Substitutions in a nanobody designed against a Bacillus YolD-like family protein

The target is a YolD-like family protein from Bacillus.

Target sequence: MKDIREVSPYDDRERIEDTLLRSFISEIEILITYYKNGYFPTMYMTVIEIHPLKRTVICIDTFGDKYAFSLIDIIDAR

Starting nanobody (both chains are numbered sequentially, with no antibody scheme): QVQLVETGGGLVQPGGSLRLSCTASGFTVILYRLHWVRQAPGKGLEWLSSITPVFGTTSYADSVKGRFTISRDNAKNTLYLQMNSLQPDDTAVYFCARNAGRFSGSSSYYWGQGTQVTVSS

Here is the predicted structure of the unmutated complex.
Amino acid sequence: MKDIREVSPYDDRERIEDTLLRSFISEIEILITYYKNGYFPTMYMTVIEIHPLKRTVICIDTFGDKYAFSLIDIIDAR
Amino acid sequence: QVQLVETGGGLVQPGGSLRLSCTASGFTVILYRLHWVRQAPGKGLEWLSSITPVFGTTSYADSVKGRFTISRDNAKNTLYLQMNSLQPDDTAVYFCARNAGRFSGSSSYYWGQGTQVTVSS
Repeated sequence: MKDIREVSPYDDRERIEDTLLRSFISEIEILITYYKNGYFPTMYMTVIEIHPLKRTVICIDTFGDKYAFSLIDIIDAR
Repeated sequence: QVQLVETGGGLVQPGGSLRLSCTASGFTVILYRLHWVRQAPGKGLEWLSSITPVFGTTSYADSVKGRFTISRDNAKNTLYLQMNSLQPDDTAVYFCARNAGRFSGSSSYYWGQGTQVTVSS
């Protein structure tokens, strides 16, 4: 297949989406980097809810604390 | 059994519009990465657009950005390509495709049989 690719935020966005979906489906912990008020915290979390129309996810960390993220604020997921 | 069937092709004048449909069976369209690809006479395959599983993030080749719109209707299990401002060099067989696996990294695809679009005065 011919593929018009470049190293871009869009290619990273697809990988991030796939990682979030994998975490949700497989109930596995992933490493999320997100934007918050000029900072980029990184935490291990599991995706527990996906809201496709709002383009948001709800994650839970190892202590049971919940985080709501807009996809645009998720900078990386591994 | 995975099957993709394209419809909606035809003859259209330059500047015209067409909407292509890709009806899926054997899988649910929202759960897979889907693509539109075309092949002009005597040319190789050209990727046009994609939509991601669940979140539905869309992408477009520069040659069609602003003129073509990918979408899906989960109730009808159908992928669409709205094509506007068509020109003669958009003449091609148009295919929809699904990645073989649910997650990225696969270079294998399921393909439809294609639908002919001809743009001519």

All structures and effects reported here are computational predictions, not measurements.

(1) The first design has leucine in place of Phe55, in CDR2 of the binder. The phenylalanine lies against target Glu17, Leu21, Ile50, Val57 and Leu71, and its backbone hydrogen-bonds to target Arg55. With this substitution, binding is expected to decrease sharply relative to the starting design. The binder cannot be placed reliably, but leucine probably fills this largely hydrophobic site less fully than an aromatic ring.

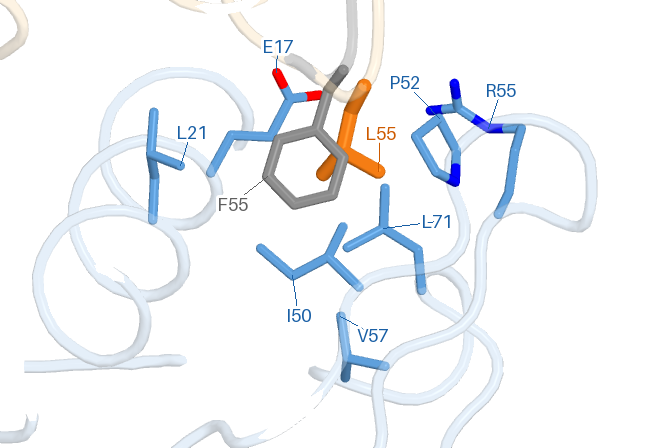
Leucine (orange) in place of Phe55 (gray), with target residues in blue, including Leu21, Ile50, Val57 and Leu71. The close-ups each come from a single predicted structure, whose polar contacts are dashed; a bond that most other predictions lack is treated as absent in the text.

(2) This design has leucine in place of Thr57 and asparagine in place of Thr58, both in CDR2. Thr57 rests on target Arg13 and hydrogen-bonds to target Glu17 and Arg55, whereas Thr58 only grazes Arg13. Compared with the starting design, the binder shows a large predicted loss of affinity. Its new contacts are uncertain. Removing the Thr57 hydroxyl is a likely cost, although the substitutions are not separated.

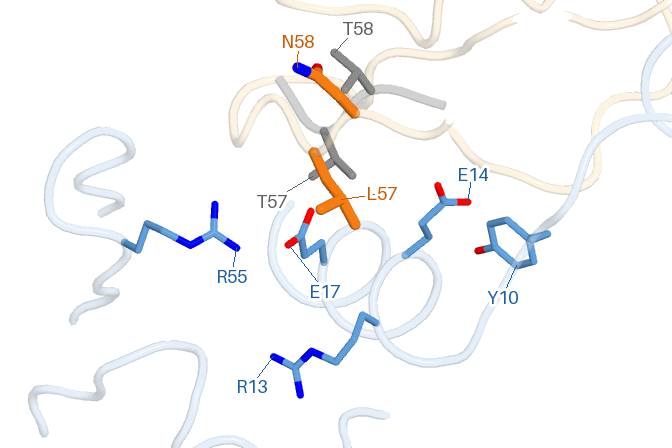
Leucine and asparagine in place of Thr57 and Thr58, with target Arg13, Glu17 and Arg55.

(3) Valine is put in place of both Thr52 and Gly56 in CDR2. Thr52 contacts target Glu14 and Glu17, hydrogen-bonding to the latter, and Gly56 lightly touches target Arg55. With both valines present, the binder is predicted to bind far worse, and no dependable pose emerges. Valine resembles threonine in shape but lacks its hydroxyl, and it restricts the backbone more than glycine; either difference could be responsible.

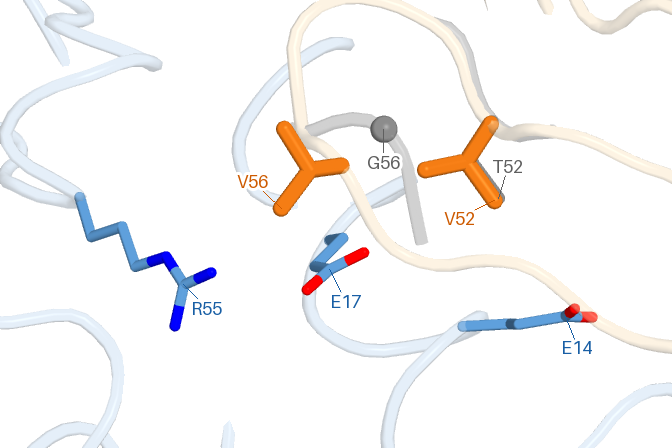
Valines in place of Thr52 and Gly56, old binder overlaid on the new pose, with target Glu14, Glu17 and Arg55.

(4) Asparagine in place of Phe55 changes the side chain facing target Leu21, Ile50, Val57 and Leu71. Binding is expected to fall steeply relative to the starting design. The model gives no clear placement, but a small polar amide is presumably a poor partner for these nonpolar residues.

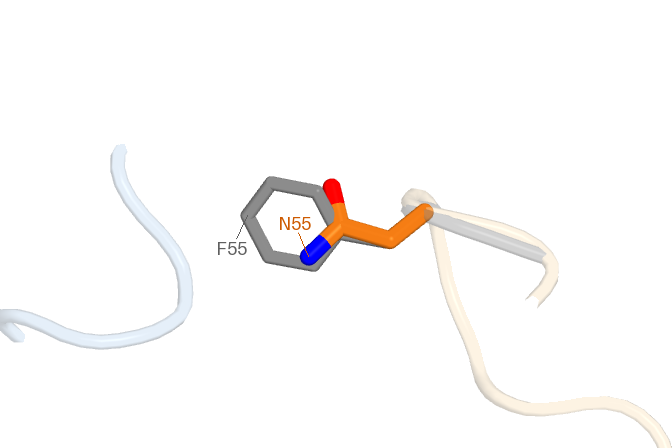
Asparagine in place of Phe55, old binder overlaid on the new pose, with no target residue drawn.

(5) This design has threonine in place of Pro53 in CDR2 and glycine in place of Ser104 in CDR3. Pro53 brushes target Glu17 and Leu21, while Ser104 hydrogen-bonds to target Asp18 through both backbone and side chain. Against the starting design, the binder shows a loss of predicted affinity. Its pose is uncertain. The missing serine hydroxyl may contribute, as may greater flexibility in either loop.

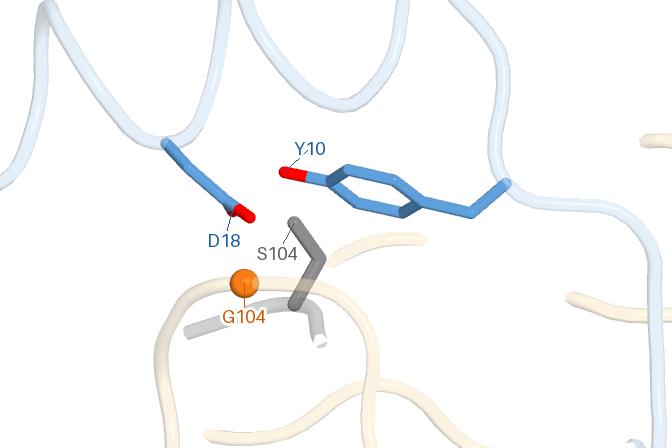
Glycine in place of Ser104, old binder overlaid on the new pose, with target Tyr10 and Asp18.

(6) Glutamine in place of Phe55 is combined with valine in place of Thr57. The former residues respectively cover the hydrophobic patch around target Leu21 and hydrogen-bond to target Glu17 and Arg55. As modelled, this binder plausibly binds much worse. No new contacts can be assigned, but the pair removes both an aromatic ring and a hydroxyl, and each loss may matter.

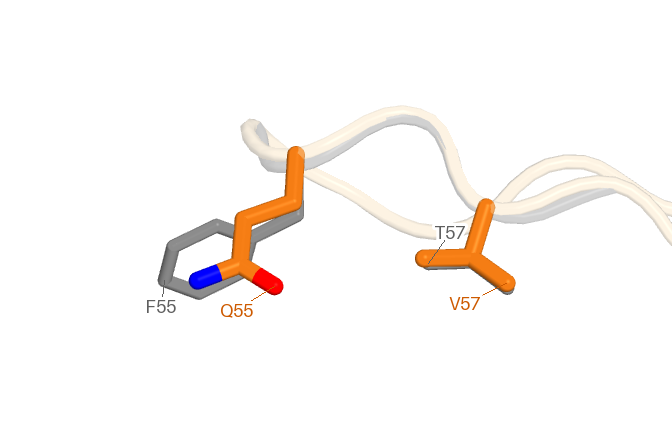
Glutamine and valine in place of Phe55 and Thr57, old binder overlaid on the new pose, with no target residue drawn.

(7) Histidine is put in place of Phe103, a CDR3 residue lying against target Asp18, Leu21 and Arg22. Binding is expected to decrease relative to the starting design. The complex is not predicted with confidence; the smaller, more polar ring may cover this stretch of target helix less well.

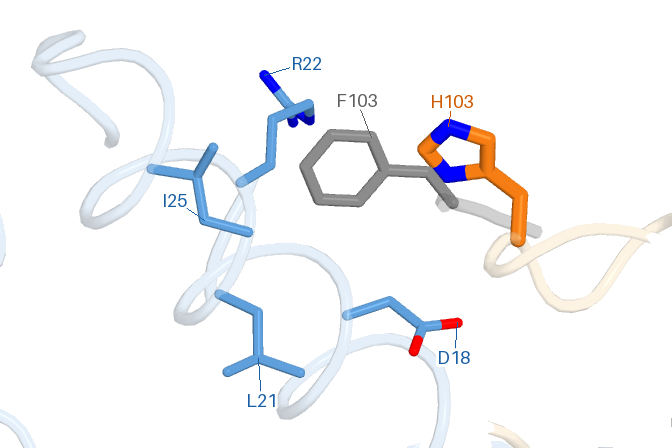
Histidine in place of Phe103, with target Asp18, Leu21, Arg22 and Ile25.

(8) This design has arginine in place of Phe55, which occupies the target's hydrophobic patch, and aspartate in place of Gly56, which skims target Arg55. Compared with the starting design, it shows a large loss of computed affinity. The binding geometry is unreliable. Burying a charge among nonpolar residues would be costly, and replacing glycine may also strain the loop.

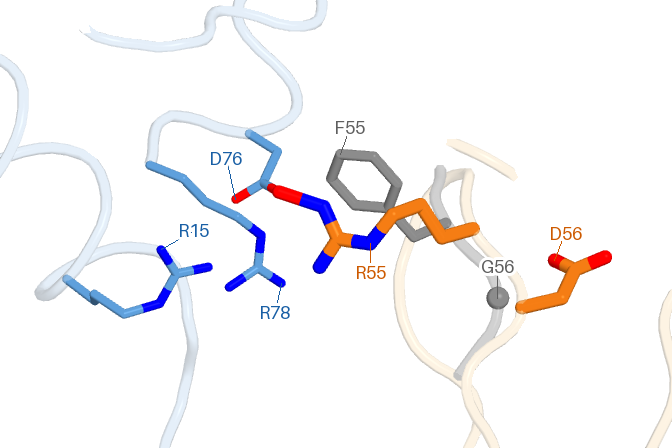
Arginine and aspartate in place of Phe55 and Gly56, old binder overlaid on the new pose, with target Arg15, Asp76 and Arg78.

(9) Phenylalanine in place of Thr52 is paired with aspartate in place of Tyr109 in CDR3. Thr52 engages target Glu14 and Glu17, whereas Tyr109 has no consistent target contact. With this pair, the binder is predicted to bind far worse, so the starting design remains the best design so far. No trustworthy pose is obtained. A bulky ring lacking the threonine hydroxyl may fit poorly beside the glutamates, but this design alone cannot apportion the effect.

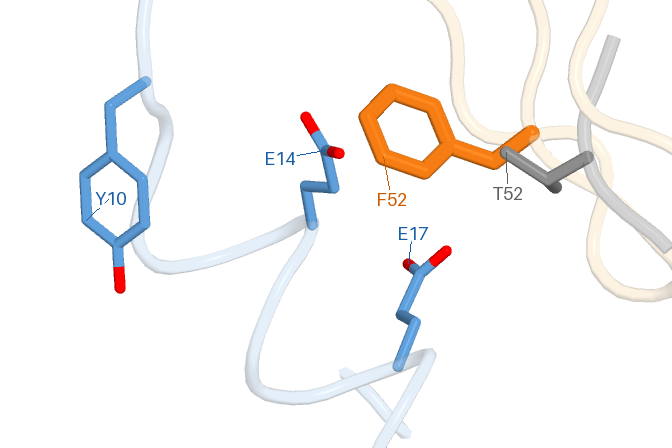
Phenylalanine in place of Thr52, with target Tyr10, Glu14 and Glu17.

(10) This design has tyrosine in place of Ser59 in CDR2 and aspartate in place of Tyr109. Neither original residue touches the target consistently. Binding is expected to increase, and both substitutions are carried forward. Tyr59 contacts and hydrogen-bonds to target Asp11. Asp109 lies against target Ile4 and hydrogen-bonds to its backbone, despite the nearby negative charge of target Asp3. Binder Arg33 also gains packing against target Glu14. Either substitution could supply the gain, and the result suggests that Phe52 is the liability in design 9.

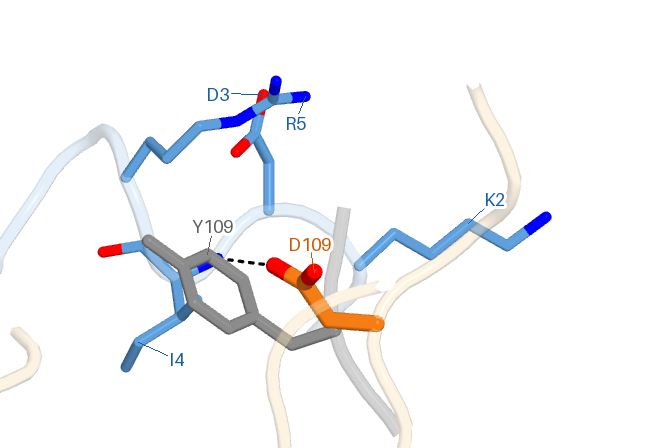
Aspartate in place of Tyr109, old binder overlaid on the new pose, with target Lys2, Asp3, Ile4 and Arg5.

(11) In CDR1, tyrosine is put in place of Arg33 and isoleucine in place of His35. Arg33 forms a salt bridge with target Glu14 and hydrogen-bonds to target Ser8 and the Pro9 backbone; His35 rests on target Ile4. Compared with the best design so far, the binder shows a loss of predicted affinity. Tyr33 still contacts and hydrogen-bonds to Glu14, but Ile35 has no stable contact, and binder Asp109 loses its hold on Ile4. Both the lost charge pair and the loosening around Ile4 may contribute.

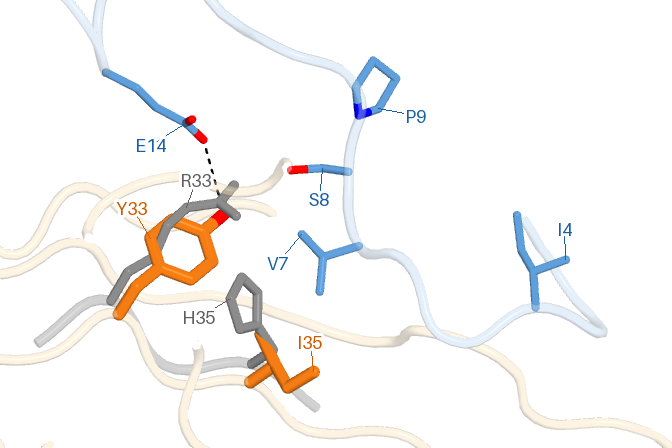
Tyrosine and isoleucine in place of Arg33 and His35, with target Ile4, Ser8, Pro9 and Glu14.

(12) Serine returns in place of Tyr59, which engages target Asp11, and leucine is put in place of Arg102, a CDR3 residue just reaching target Ile25. With these substitutions, the binder is predicted to bind better, and both are kept. Ser59 only grazes target Glu14, while Leu102 packs against Ile25. Binder Arg33 gains a salt bridge with target Asp18 but gives up its bonds to target Ser8 and Pro9 and its packing on Glu14. Binder Leu45 and Trp111 gain contacts with target Lys2. Leucine plausibly suits the nonpolar Ile25 better than arginine does, although its effect is not isolated.

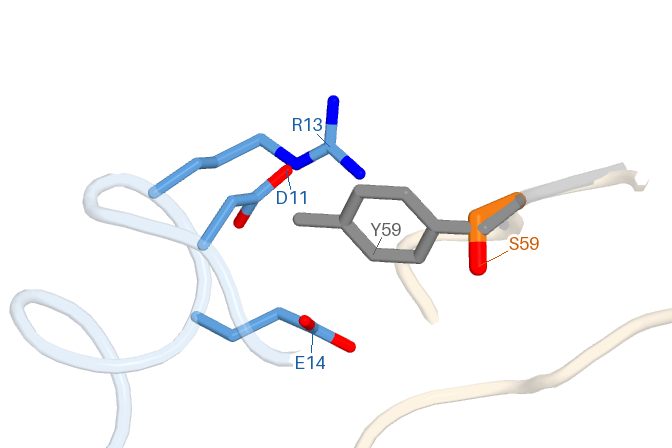
Serine in place of Tyr59, with target Asp11, Arg13 and Glu14.

(13) This design has glycine in place of Ser107, a CDR3 residue without a regular target partner, and tyrosine in place of Asp109, which holds target Ile4. Binding is expected to decrease greatly relative to the best design so far. Gly107 lightly touches target Asp3 and Arg5. Tyr109 lies against Ile4 and hydrogen-bonds to Asp3 and the Arg5 backbone, but binder Trp111 loses its bond to the backbone of target Lys2. The larger side chain may shift the target's N-terminal segment, though the glycine could also contribute.

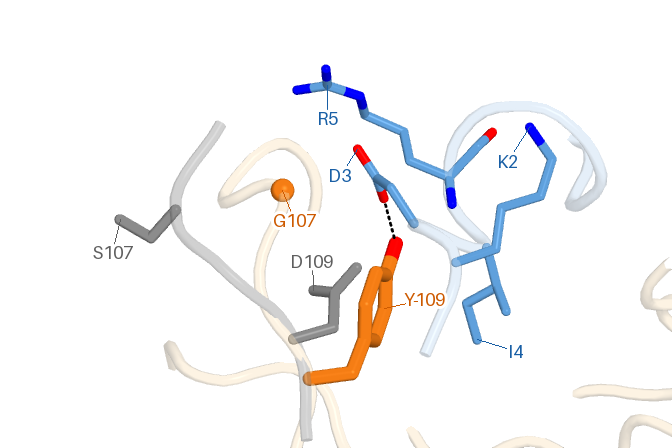
Glycine and tyrosine in place of Ser107 and Asp109, with target Lys2, Asp3, Ile4 and Arg5.

(14) Aspartate in place of Gly105 in CDR3 accompanies tyrosine in place of Asp109. Gly105 makes no persistent contact, and Asp109 bonds to the backbone of target Ile4. Against the best design so far, the binder shows a large loss of modelled affinity. Asp105 forms a salt bridge with target Arg22, and Tyr109 hydrogen-bonds to target Asp3, Ile4 and Arg5. However, binder Leu45 and Trp111 lose their contacts with target Lys2, and binder Phe103 moves from target Ile25 to Asp18. The new bonds do not explain the decline. Tyr109, shared with design 13, is the likeliest cause, though it is not tested alone.

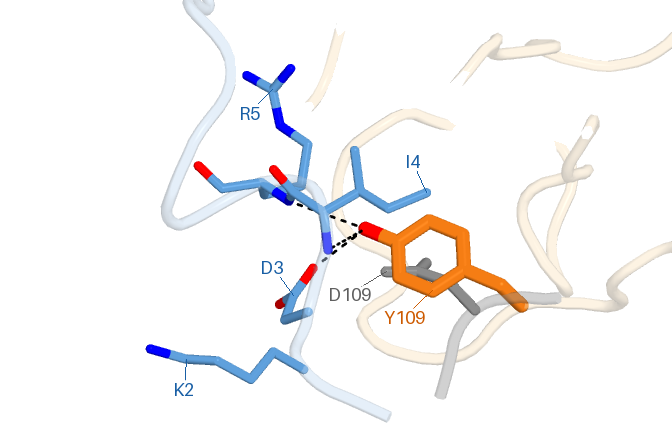
Tyrosine in place of Asp109, with target Lys2, Asp3, Ile4 and Arg5.

(15) Glutamine is put in place of Asn99, a CDR3 residue in marginal contact with target Ile4 and Arg5. With this single substitution, the binder is predicted to bind better and becomes the best design so far. Gln99 packs against both target residues. Its extra methylene group probably supplies the reach that asparagine lacks while preserving the amide.

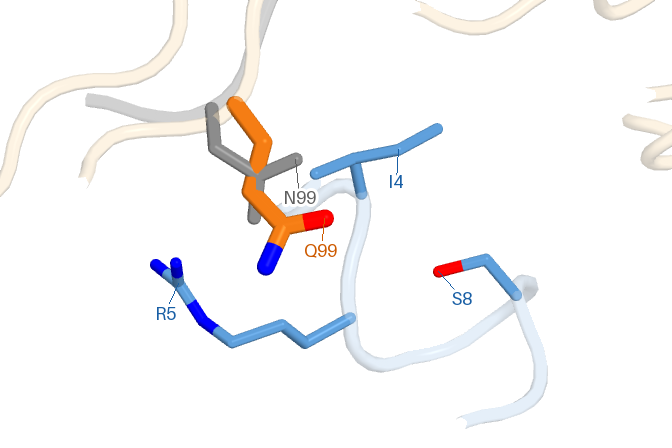
Glutamine in place of Asn99, with target Ile4, Arg5 and Ser8.

(16) This design has phenylalanine in place of Thr52, which contacts target Glu14 and hydrogen-bonds to target Glu17, and serine in place of Ala100, which brushes target Arg5 from CDR3. Binding is expected to decrease relative to the best design so far. Phe52 lies against target Asp11, Arg13 and Glu14, Ser100 remains peripheral, and binder Gln99 gains a hydrogen bond to Glu14. These additions apparently fail to offset the lost bond to Glu17, although an effect of Ser100 is not excluded.

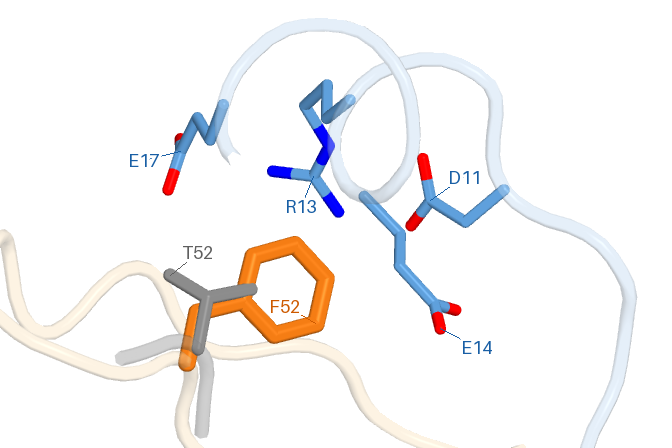
Phenylalanine in place of Thr52, with target Asp11, Arg13, Glu14 and Glu17.

(17) Leucine is put in place of His35, which rests on target Ile4. Compared with the best design so far, the binder shows essentially no change in predicted affinity, and the substitution is not kept. Leu35 preserves the Ile4 contact, suggesting that packing matters more here than histidine's polarity. Added contacts from binder Arg33, Leu45 and Ala97 to target Ser8, Val7 and Ile4, respectively, bring no evident benefit.

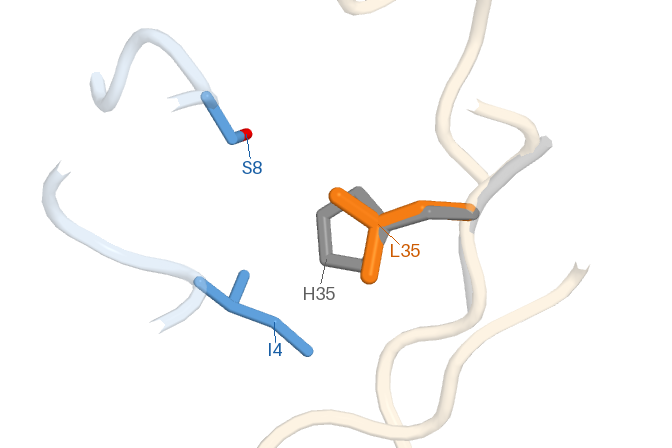
Leucine in place of His35, with target Ile4 and Ser8.

(18) Tyrosine in place of Arg33 is combined with valine in place of Thr57. Arg33 forms salt bridges with target Glu14 and Asp18, and Thr57 hydrogen-bonds to target Glu17 and Arg55. As modelled, this binder plausibly binds far worse than the best design so far. Its position on the target is unresolved. The pair probably removes two polar anchors on the same acidic helix.

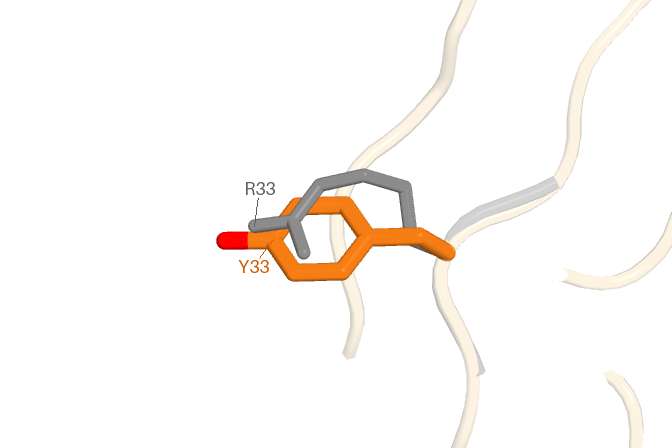
Tyrosine in place of Arg33, old binder overlaid on the new pose, with no target residue drawn.

(19) This design has leucine in place of His35, which touches target Ile4, and tyrosine in place of Thr52, which engages target Glu14 and Glu17. Binding is expected to decrease relative to the best design so far. Leu35 retains the Ile4 contact, while Tyr52 lies against Glu14 and hydrogen-bonds to target Asp11 instead of Glu17. Because Leu35 alone is neutral, Tyr52 is the probable cause, through its bulk or the lost Glu17 bond.

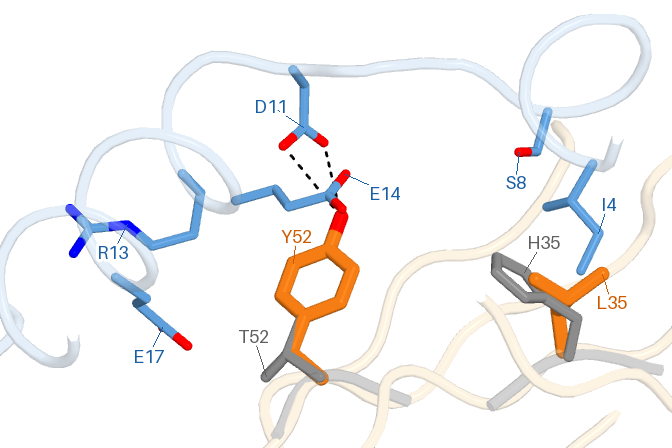
Leucine and tyrosine in place of His35 and Thr52, with target Ile4, Asp11, Glu14 and Glu17.

The best design overall is design 15, which is predicted to bind far better than the starting nanobody and has a confidently modelled interface. It carries glutamine in place of Asn99, leucine in place of Arg102 and aspartate in place of Tyr109, all in CDR3.

Final sequence: QVQLVETGGGLVQPGGSLRLSCTASGFTVILYRLHWVRQAPGKGLEWLSSITPVFGTTSYADSVKGRFTISRDNAKNTLYLQMNSLQPDDTAVYFCARQAGLFSGSSSDYWGQGTQVTVSS

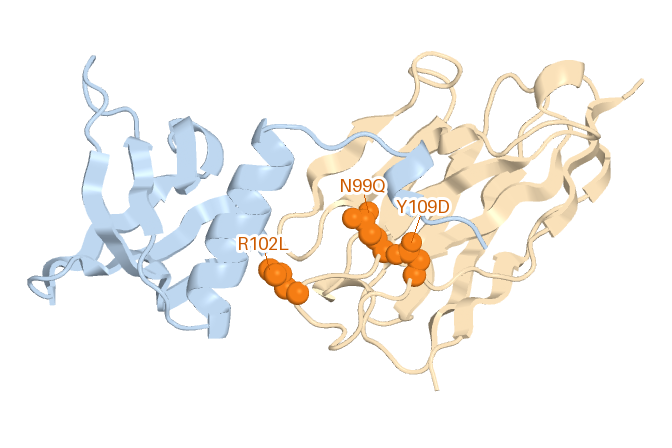
The final complex, with the target in pale blue, the binder in pale orange and side chains that differ from the start as orange spheres.

The predictions favor a binder that matches three parts of this target. On the hydrophobic surface, they favor aromatic Phe55 against target Leu21, Ile50, Val57 and Leu71, with nonpolar Leu102 and Phe103 nearby; in the final model, these two cover target Leu21 and Ile25, respectively. Along the acidic helix, they favor positively charged Arg33 opposite target Glu14 and Asp18, and the small, hydroxyl-bearing Thr52 and Thr57 opposite target Glu17. At the target's N-terminus, they favor Gln99 and Asp109 against target Ile4 and Arg5, with Asp109 forming a salt bridge to Arg5 in the final model. Binder framework residues Leu45, Trp47, Phe95 and Trp111 support this segment, and binder position 35 accepts histidine or leucine.

The predictions disfavor leucine or asparagine at binder position 55 and histidine at 103. On the less direct evidence of paired substitutions, they also disfavor glutamine or arginine at 55, aromatic residues at 52, loss of the hydroxyl at 57, and tyrosine at 33 or 109. Additional contacts tend not to improve predicted binding when they displace an existing anchor.